# Editing a minibinder against an NtrC family response regulator

The target is a DNA-binding NtrC family response regulator from Alphaproteobacteria, possibly one domain of it.

Target sequence: MIAIKGSCWMETSTIPFALVVDDDPIILMDACDILENVGFRCHSADDGDAAKEMLPGHADGITLLFSDVEMPGDTNGFALAHHVSTHWPWIEIVIASGNVKPAPGDMPEKATFIGKPFSAALVHEHLREKMPEGKKPEPLRKAV

Starting binder sequence: HLTPFGRFGRRLDAYAEYLRTASAEKARKAGEYLLVRFFDILREKLGPEQAARLAEELRRQYEEIRALFRAGRAEEALRRIRELYRRHQ

A model of the two together, with the target as the first chain:
Amino acid sequence: MIAIKGSCWMETSTIPFALVVDDDPIILMDACDILENVGFRCHSADDGDAAKEMLPGHADGITLLFSDVEMPGDTNGFALAHHVSTHWPWIEIVIASGNVKPAPGDMPEKATFIGKPFSAALVHEHLREKMPEGKKPEPLRKAV
Amino acid sequence: HLTPFGRFGRRLDAYAEYLRTASAEKARKAGEYLLVRFFDILREKLGPEQAARLAEELRRQYEEIRALFRAGRAEEALRRIRELYRRHQ
Repeated sequence: MIAIKGSCWMETSTIPFALVVDDDPIILMDACDILENVGFRCHSADDGDAAKEMLPGHADGITLLFSDVEMPGDTNGFALAHHVSTHWPWIEIVIASGNVKPAPGDMPEKATFIGKPFSAALVHEHLREKMPEGKKPEPLRKAV
Repeated sequence: HLTPFGRFGRRLDAYAEYLRTASAEKARKAGEYLLVRFFDILREKLGPEQAARLAEELRRQYEEIRALFRAGRAEEALRRIRELYRRHQ
């Protein structure tokens, strides 16, 4: 615990970031809107290479990666998930994919999967169930 | 502030802008996603009783617009979604 007299900024700085990665701007916009409505702040990237470039400077505040699988460039969503799992193991990973479920080994064992198209309710329920309480924004936390 | 249905106009505008540069395949994929989300949010706006009462018509509209996206007629599909959006404002 840091000496925190007059540290109102500590309360605002505890709001977690999600990183949303998808090359489809409509899905990116929908996912960001859903995640912001449940209390995250959002960073976004339009492919896996861009996500890898921004992560070192922002990872400390990020508790969730929400990423598509099929993206242009050298880093697809599975490769991104493995990279993040290795370098920033505290970041929870959710992979959003079409109707095909990931095969064993496609993504890190800790990562979870949600199908596209997704609804706000589907995402909300998934995150409430799968994320540790300390990594959730307040609206997702279970009532006592 | 804005409801999810009220905010959907921004997504329709974003899609219209995307169509200016998107490939046909990207326009189709984004459009089919947009369509599913539009009908989810429309049913939520209507509430369960009215959504059930209109279920056959909503399914018909959904399938017709999906066929337009799958045929590469994204601008026509968007016009259909915008008309439904205006109708239910």

All structures and effects on binding are computed estimates, untested by experiment.

## 1. A30F

How does A30F, in the binder's second helix, affect the bound state?

Prediction: It is strongly destabilised. Binder A30 rests against target I26, whereas the F30 variant cannot be placed on the target reliably. The ring may be too bulky here. The starting design remains the running best.

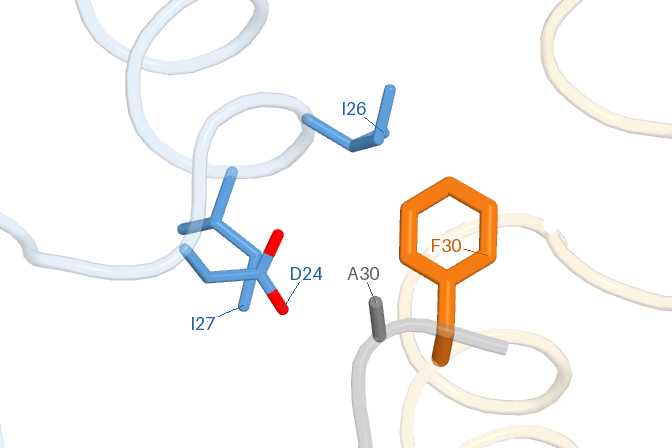
A30F near target D24, I26 and I27, with the old side chain gray, the new one orange and target residues blue. Each close-up shows one of several predicted models, with close polar atoms joined by dashes; the text goes by what most predictions agree on, which may be fewer bonds.

## 2. L58D

Does L58D, in the binder's third helix, increase binding, decrease it or leave it unchanged?

Prediction: Binding increases. Neither leucine nor aspartate makes lasting contact with the target, and binder R7 loses its salt bridge to target D33, so the contacts do not explain the gain. L58D joins the running best.

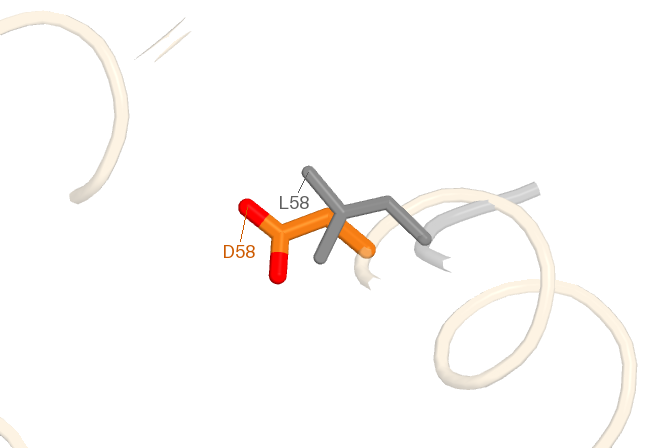
L58D, with no target residue near enough to draw.

## 3. A30S

Is A30S, in the binder's second helix, favourable for binding?

Prediction: Yes, favourable. The binder trades alanine's contact with target I26 for a hydrogen bond to target D24, in a loop. Serine probably suits this spot because it stays small while offering the carboxylate a hydroxyl. A30S is carried forward.

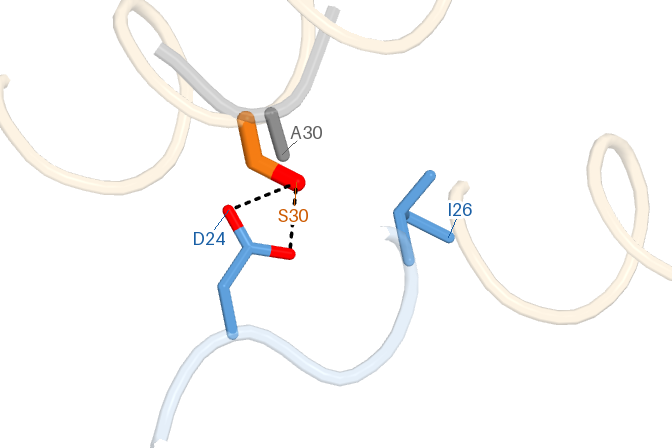
A30S beside target D24 and I26.

## 4. R37Y

What happens to affinity with R37Y, in the binder's second helix?

Prediction: Affinity falls sharply. Binder R37 lies against target D30 and forms a salt bridge with it. Tyrosine keeps the contact but lacks the charge, and a new contact between binder Y18 and target D24 apparently cannot compensate. R37 stays.

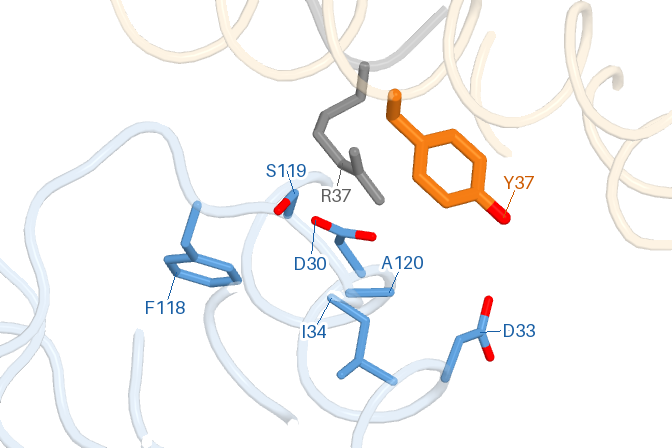
R37Y among target D30, D33, I34, F118, S119 and A120.

## 5. Y18I

What does Y18I, in the binder's first helix, do to the bound state?

Prediction: It is destabilised. Binder Y18 sits against target P25, while isoleucine touches both P25 and I26. The extra contact brings no benefit, perhaps because a flat aromatic face fits proline better than a branched chain does. Y18 stays.

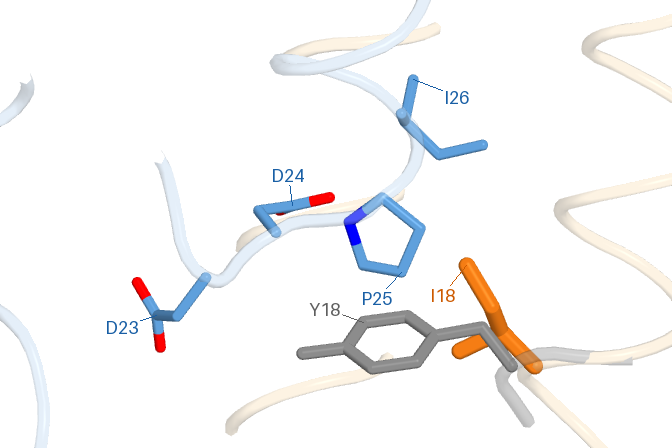
Y18I near target D23, D24, P25 and I26.

## 6. R28Q

Is binding increased, decreased or unchanged by R28Q, in the binder's second helix?

Prediction: Essentially unchanged. Neither arginine nor glutamine engages the target consistently, which probably explains why removing this charge matters little. The running best keeps R28.

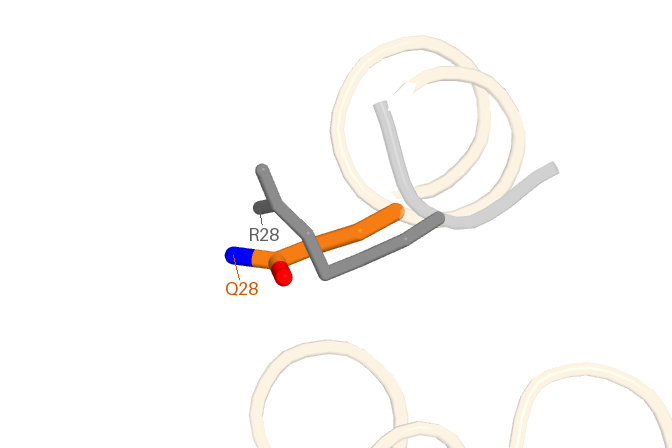
R28Q, with no target residue within drawing range.

## 7. R37E

Could you say whether R37E, in the binder's second helix, favours binding?

Prediction: No, it is highly unfavourable. The salt bridge to target D30 gives way to a glutamate close to that same aspartate. Attraction presumably turns into repulsion between the negative charges. The edit is dropped.

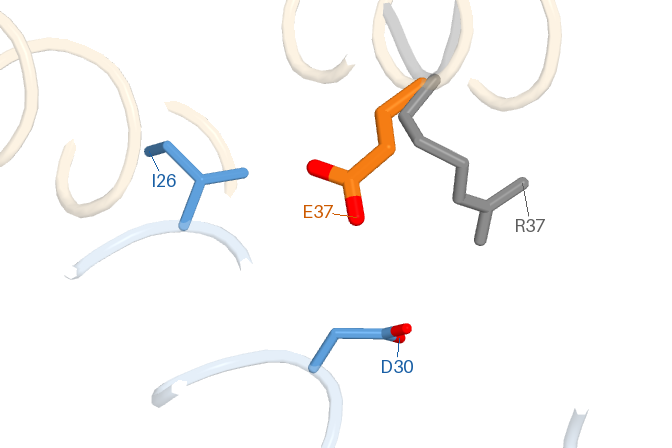
R37E near target I26 and D30, with the old binder superimposed on the new pose.

## 8. S30K

How does affinity respond to S30K, in the binder's second helix?

Prediction: Affinity falls steeply. Binder S30 hydrogen-bonds to target D24, but the lysine variant yields no trustworthy bound arrangement. Although lysine could in principle pair with aspartate, this result and A30F together suggest room for only a small side chain. S30 stays.

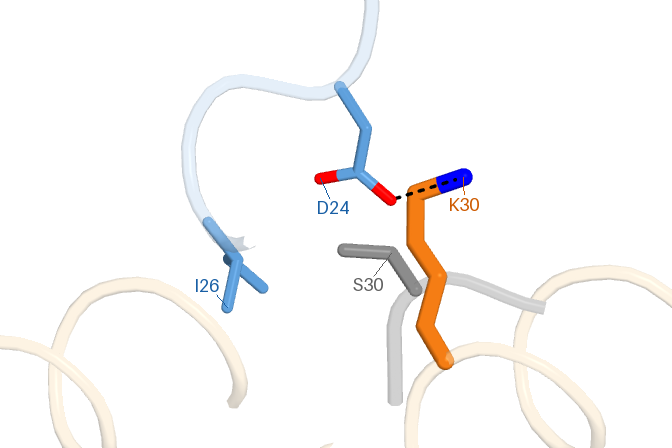
S30K beside target D24 and I26.

## 9. Y33I

How would you characterise the impact of Y33I, in the binder's second helix, on the bound state?

Prediction: It is greatly destabilised. Binder Y33 touches target I27, D30 and P117 and hydrogen-bonds to D30. Isoleucine contacts only I26 and I27, while binder Y18 gains contact with target D24. Losing both the hydrogen bond and the reach to the P117 loop is the likely cost. Y33 stays.

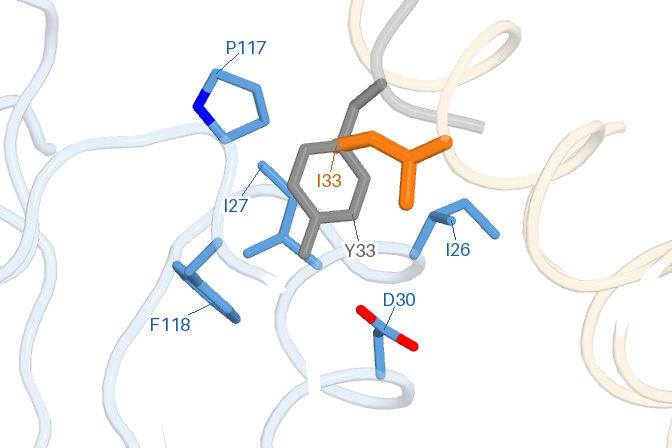
Y33I among target I26, I27, D30, P117 and F118.

## 10. Y33H

Does binding go up, go down or stay level with Y33H at the same binder position?

Prediction: It goes down, though less than with isoleucine. Histidine keeps the contacts with target I27 and D30, including the hydrogen bond, and touches F118 instead of P117. Binder R11 also gains contact with target I26. A polar ring seems to do part of tyrosine's job, but the smaller ring may fill the site less well. Y33 is retained.

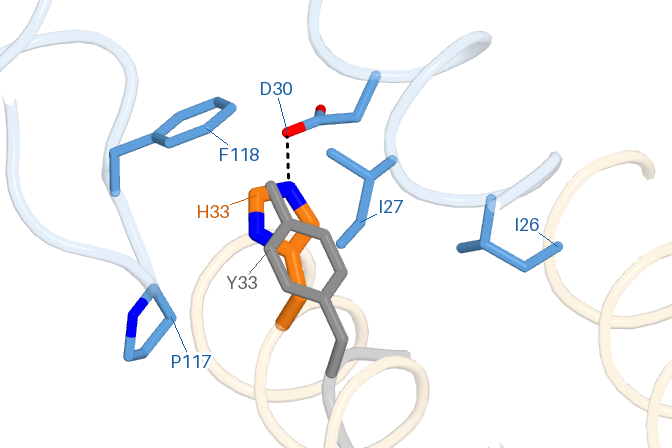
Y33H among target I26, I27, D30, P117 and F118.

## 11. R11V

Is R11V, in the binder's first helix, a favourable change for binding?

Prediction: No, very unfavourable. Binder R11 lies against target D30 and forms salt bridges with D30 and D33. Valine, short and uncharged, only grazes target I26, M29 and D33. Binder Y18 gains contact with target I26 as binder L34 loses it. The missing charge pairing is probably the main cost. R11 stays.

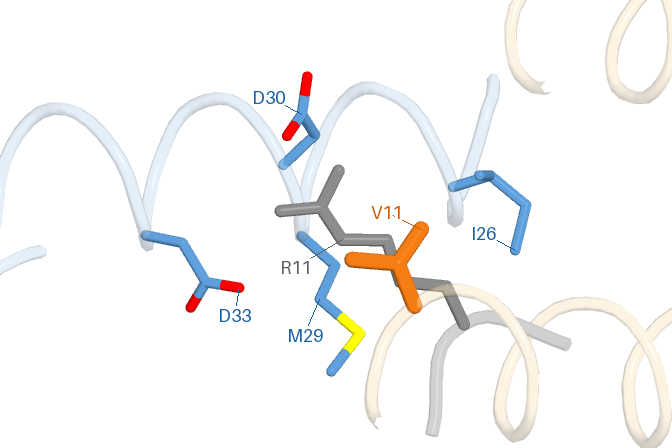
R11V facing target I26, M29, D30 and D33.

## 12. A14K

What change in affinity follows A14K, in the binder's first helix?

Prediction: Affinity holds roughly steady. Binder A14 touches target M29, and lysine extends that contact to P25 and I26. Its flexible chain appears to fit, but these nonpolar neighbours offer its charge no partner. The running best keeps A14.

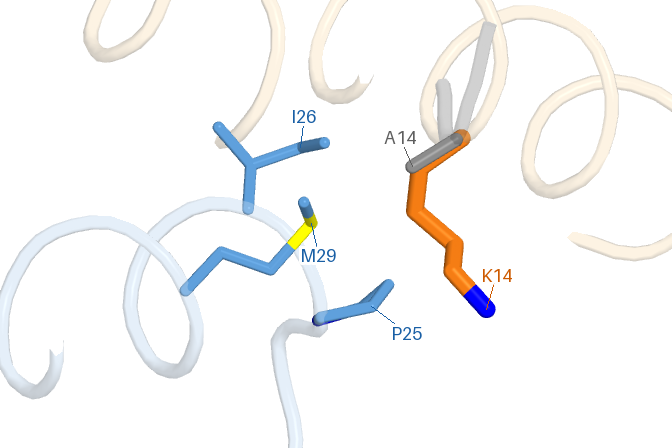
A14K near target P25, I26 and M29.

## 13. A14Y

How does the bound state fare with A14Y at the same binder position?

Prediction: It is strongly destabilised. Tyrosine, like alanine, contacts target M29, so the contacts alone give no explanation. Since lysine is tolerated, the difficulty may be the ring's rigid breadth rather than its length. The edit is dropped.

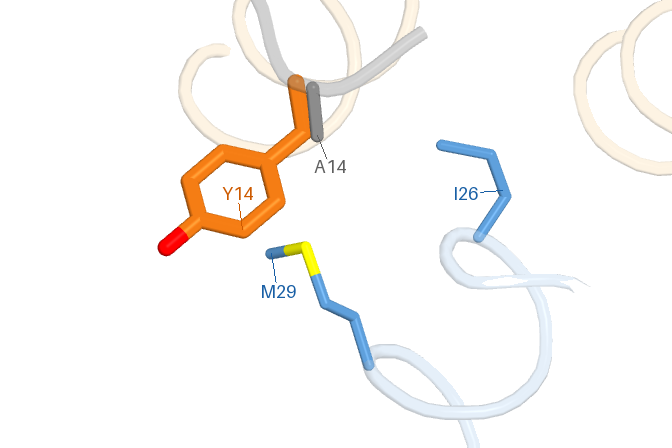
A14Y near target I26 and M29.

## 14. R37L

Does R37L, in the binder's second helix, increase binding, decrease it or make no difference?

Prediction: Binding decreases greatly. Leucine still touches target D30 but cannot form arginine's salt bridge, and binder R11 no longer nestles against D30. A greasy side chain seems a poor neighbour for this carboxylate. R37 stays.

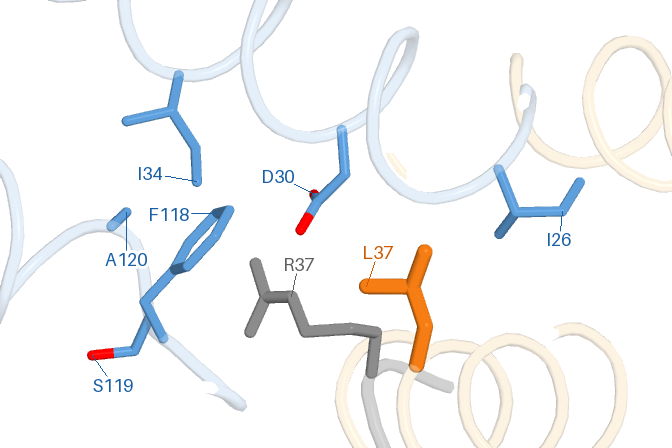
R37L among target I26, D30, I34, F118, S119 and A120.

## 15. Y15F

Would Y15F, in the binder's first helix, be favourable for binding?

Prediction: Neutral, neither helpful nor harmful. Both rings rest against target I26, suggesting that the ring supplies the contact and the hydroxyl adds little. The running best keeps Y15.

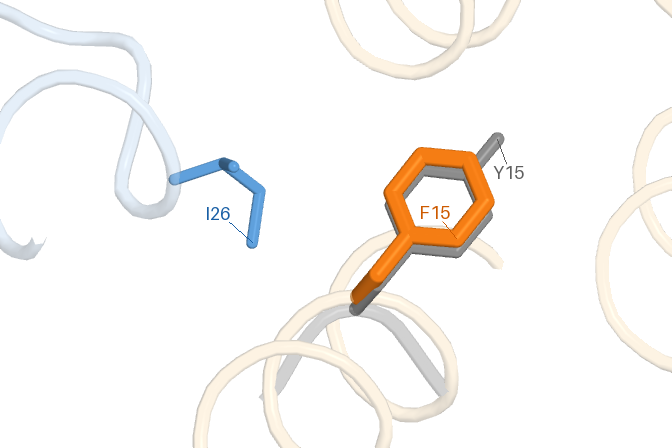
Y15F beside target I26.

## 16. R37S

How does affinity shift with R37S, in the binder's second helix?

Prediction: Affinity falls, though less than with tyrosine, glutamate or leucine. Serine gives up the salt bridge and only brushes target D30. Every replacement tried loses the positive charge, but serine may cost least because it puts neither uncharged bulk nor a negative charge against the aspartate. R37 is retained.

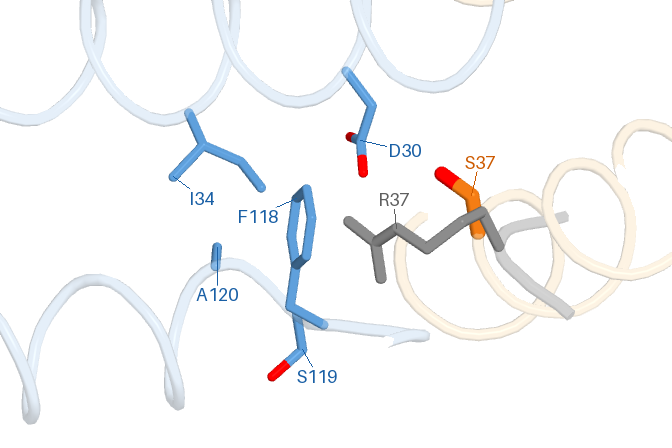
R37S near target D30, I34, F118, S119 and A120.

## 17. V36F

What is the impact of V36F, in the binder's second helix, on the bound state?

Prediction: It is stabilised. Binder V36 touches only target P117, whereas phenylalanine spreads across P117, F118 and S119. Binder R11 also gains contact with target I26, and binder D40 with target S119. The larger ring probably helps by covering more of this loop. V36F joins the running best.

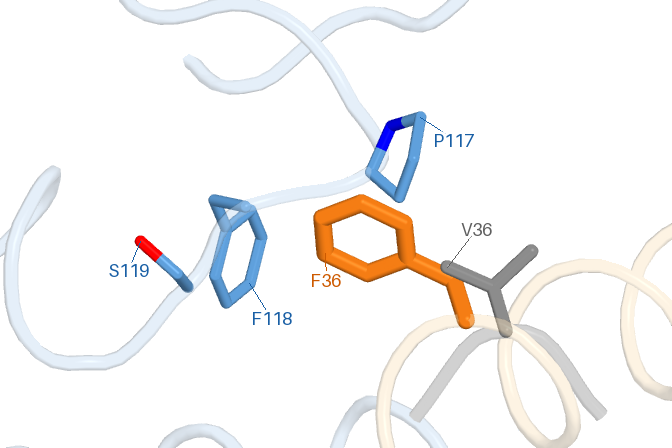
V36F against target P117, F118 and S119.

## The resulting design

The overall best is A30S/V36F/L58D. It is predicted to bind far better than the starting design, and its interface is modelled with confidence.

Final binder sequence: HLTPFGRFGRRLDAYAEYLRTASAEKARKSGEYLLFRFFDILREKLGPEQAARLAEEDRRQYEEIRALFRAGRAEEALRRIRELYRRHQ

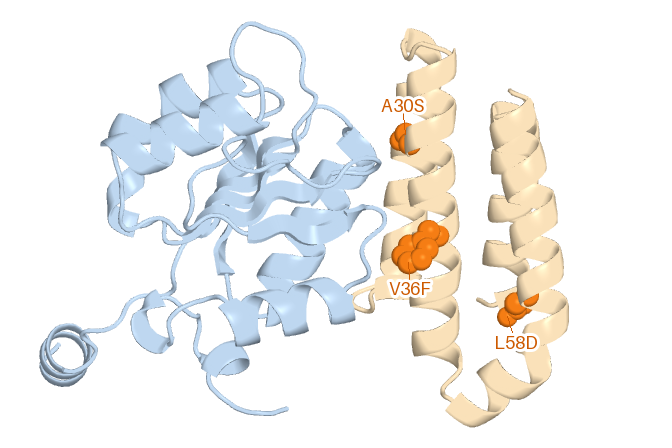
The whole final complex, with the target pale blue, the binder pale orange and the side chains that differ from the start as orange spheres.

## What does this target want from a binder?

The predictions favour positive charge facing the target's acidic helix, with binder R11 pairing with target D30 and D33, and binder R37 with D30. Binder K26 also pairs with target D23, though no variant tests it.

They also favour aromatic rings around those charges. Binder Y33 combines packing with a hydrogen bond to target D30, F36 covers the target's P117 to S119 loop, and Y18 meets target P25. At binder position 15, either tyrosine or phenylalanine serves against target I26. Position 30 appears to need a small side chain, with serine preferred for its hydrogen bond to target D24. Aspartate at binder position 58 is favoured for reasons the interface does not reveal.

The changes to avoid, according to the predictions, are removing either interface arginine, placing an acid beside target D30, shrinking binder Y18 or Y33, and putting a large side chain at binder position 30 or tyrosine at 14. Extra contacts alone do not guarantee a predicted gain.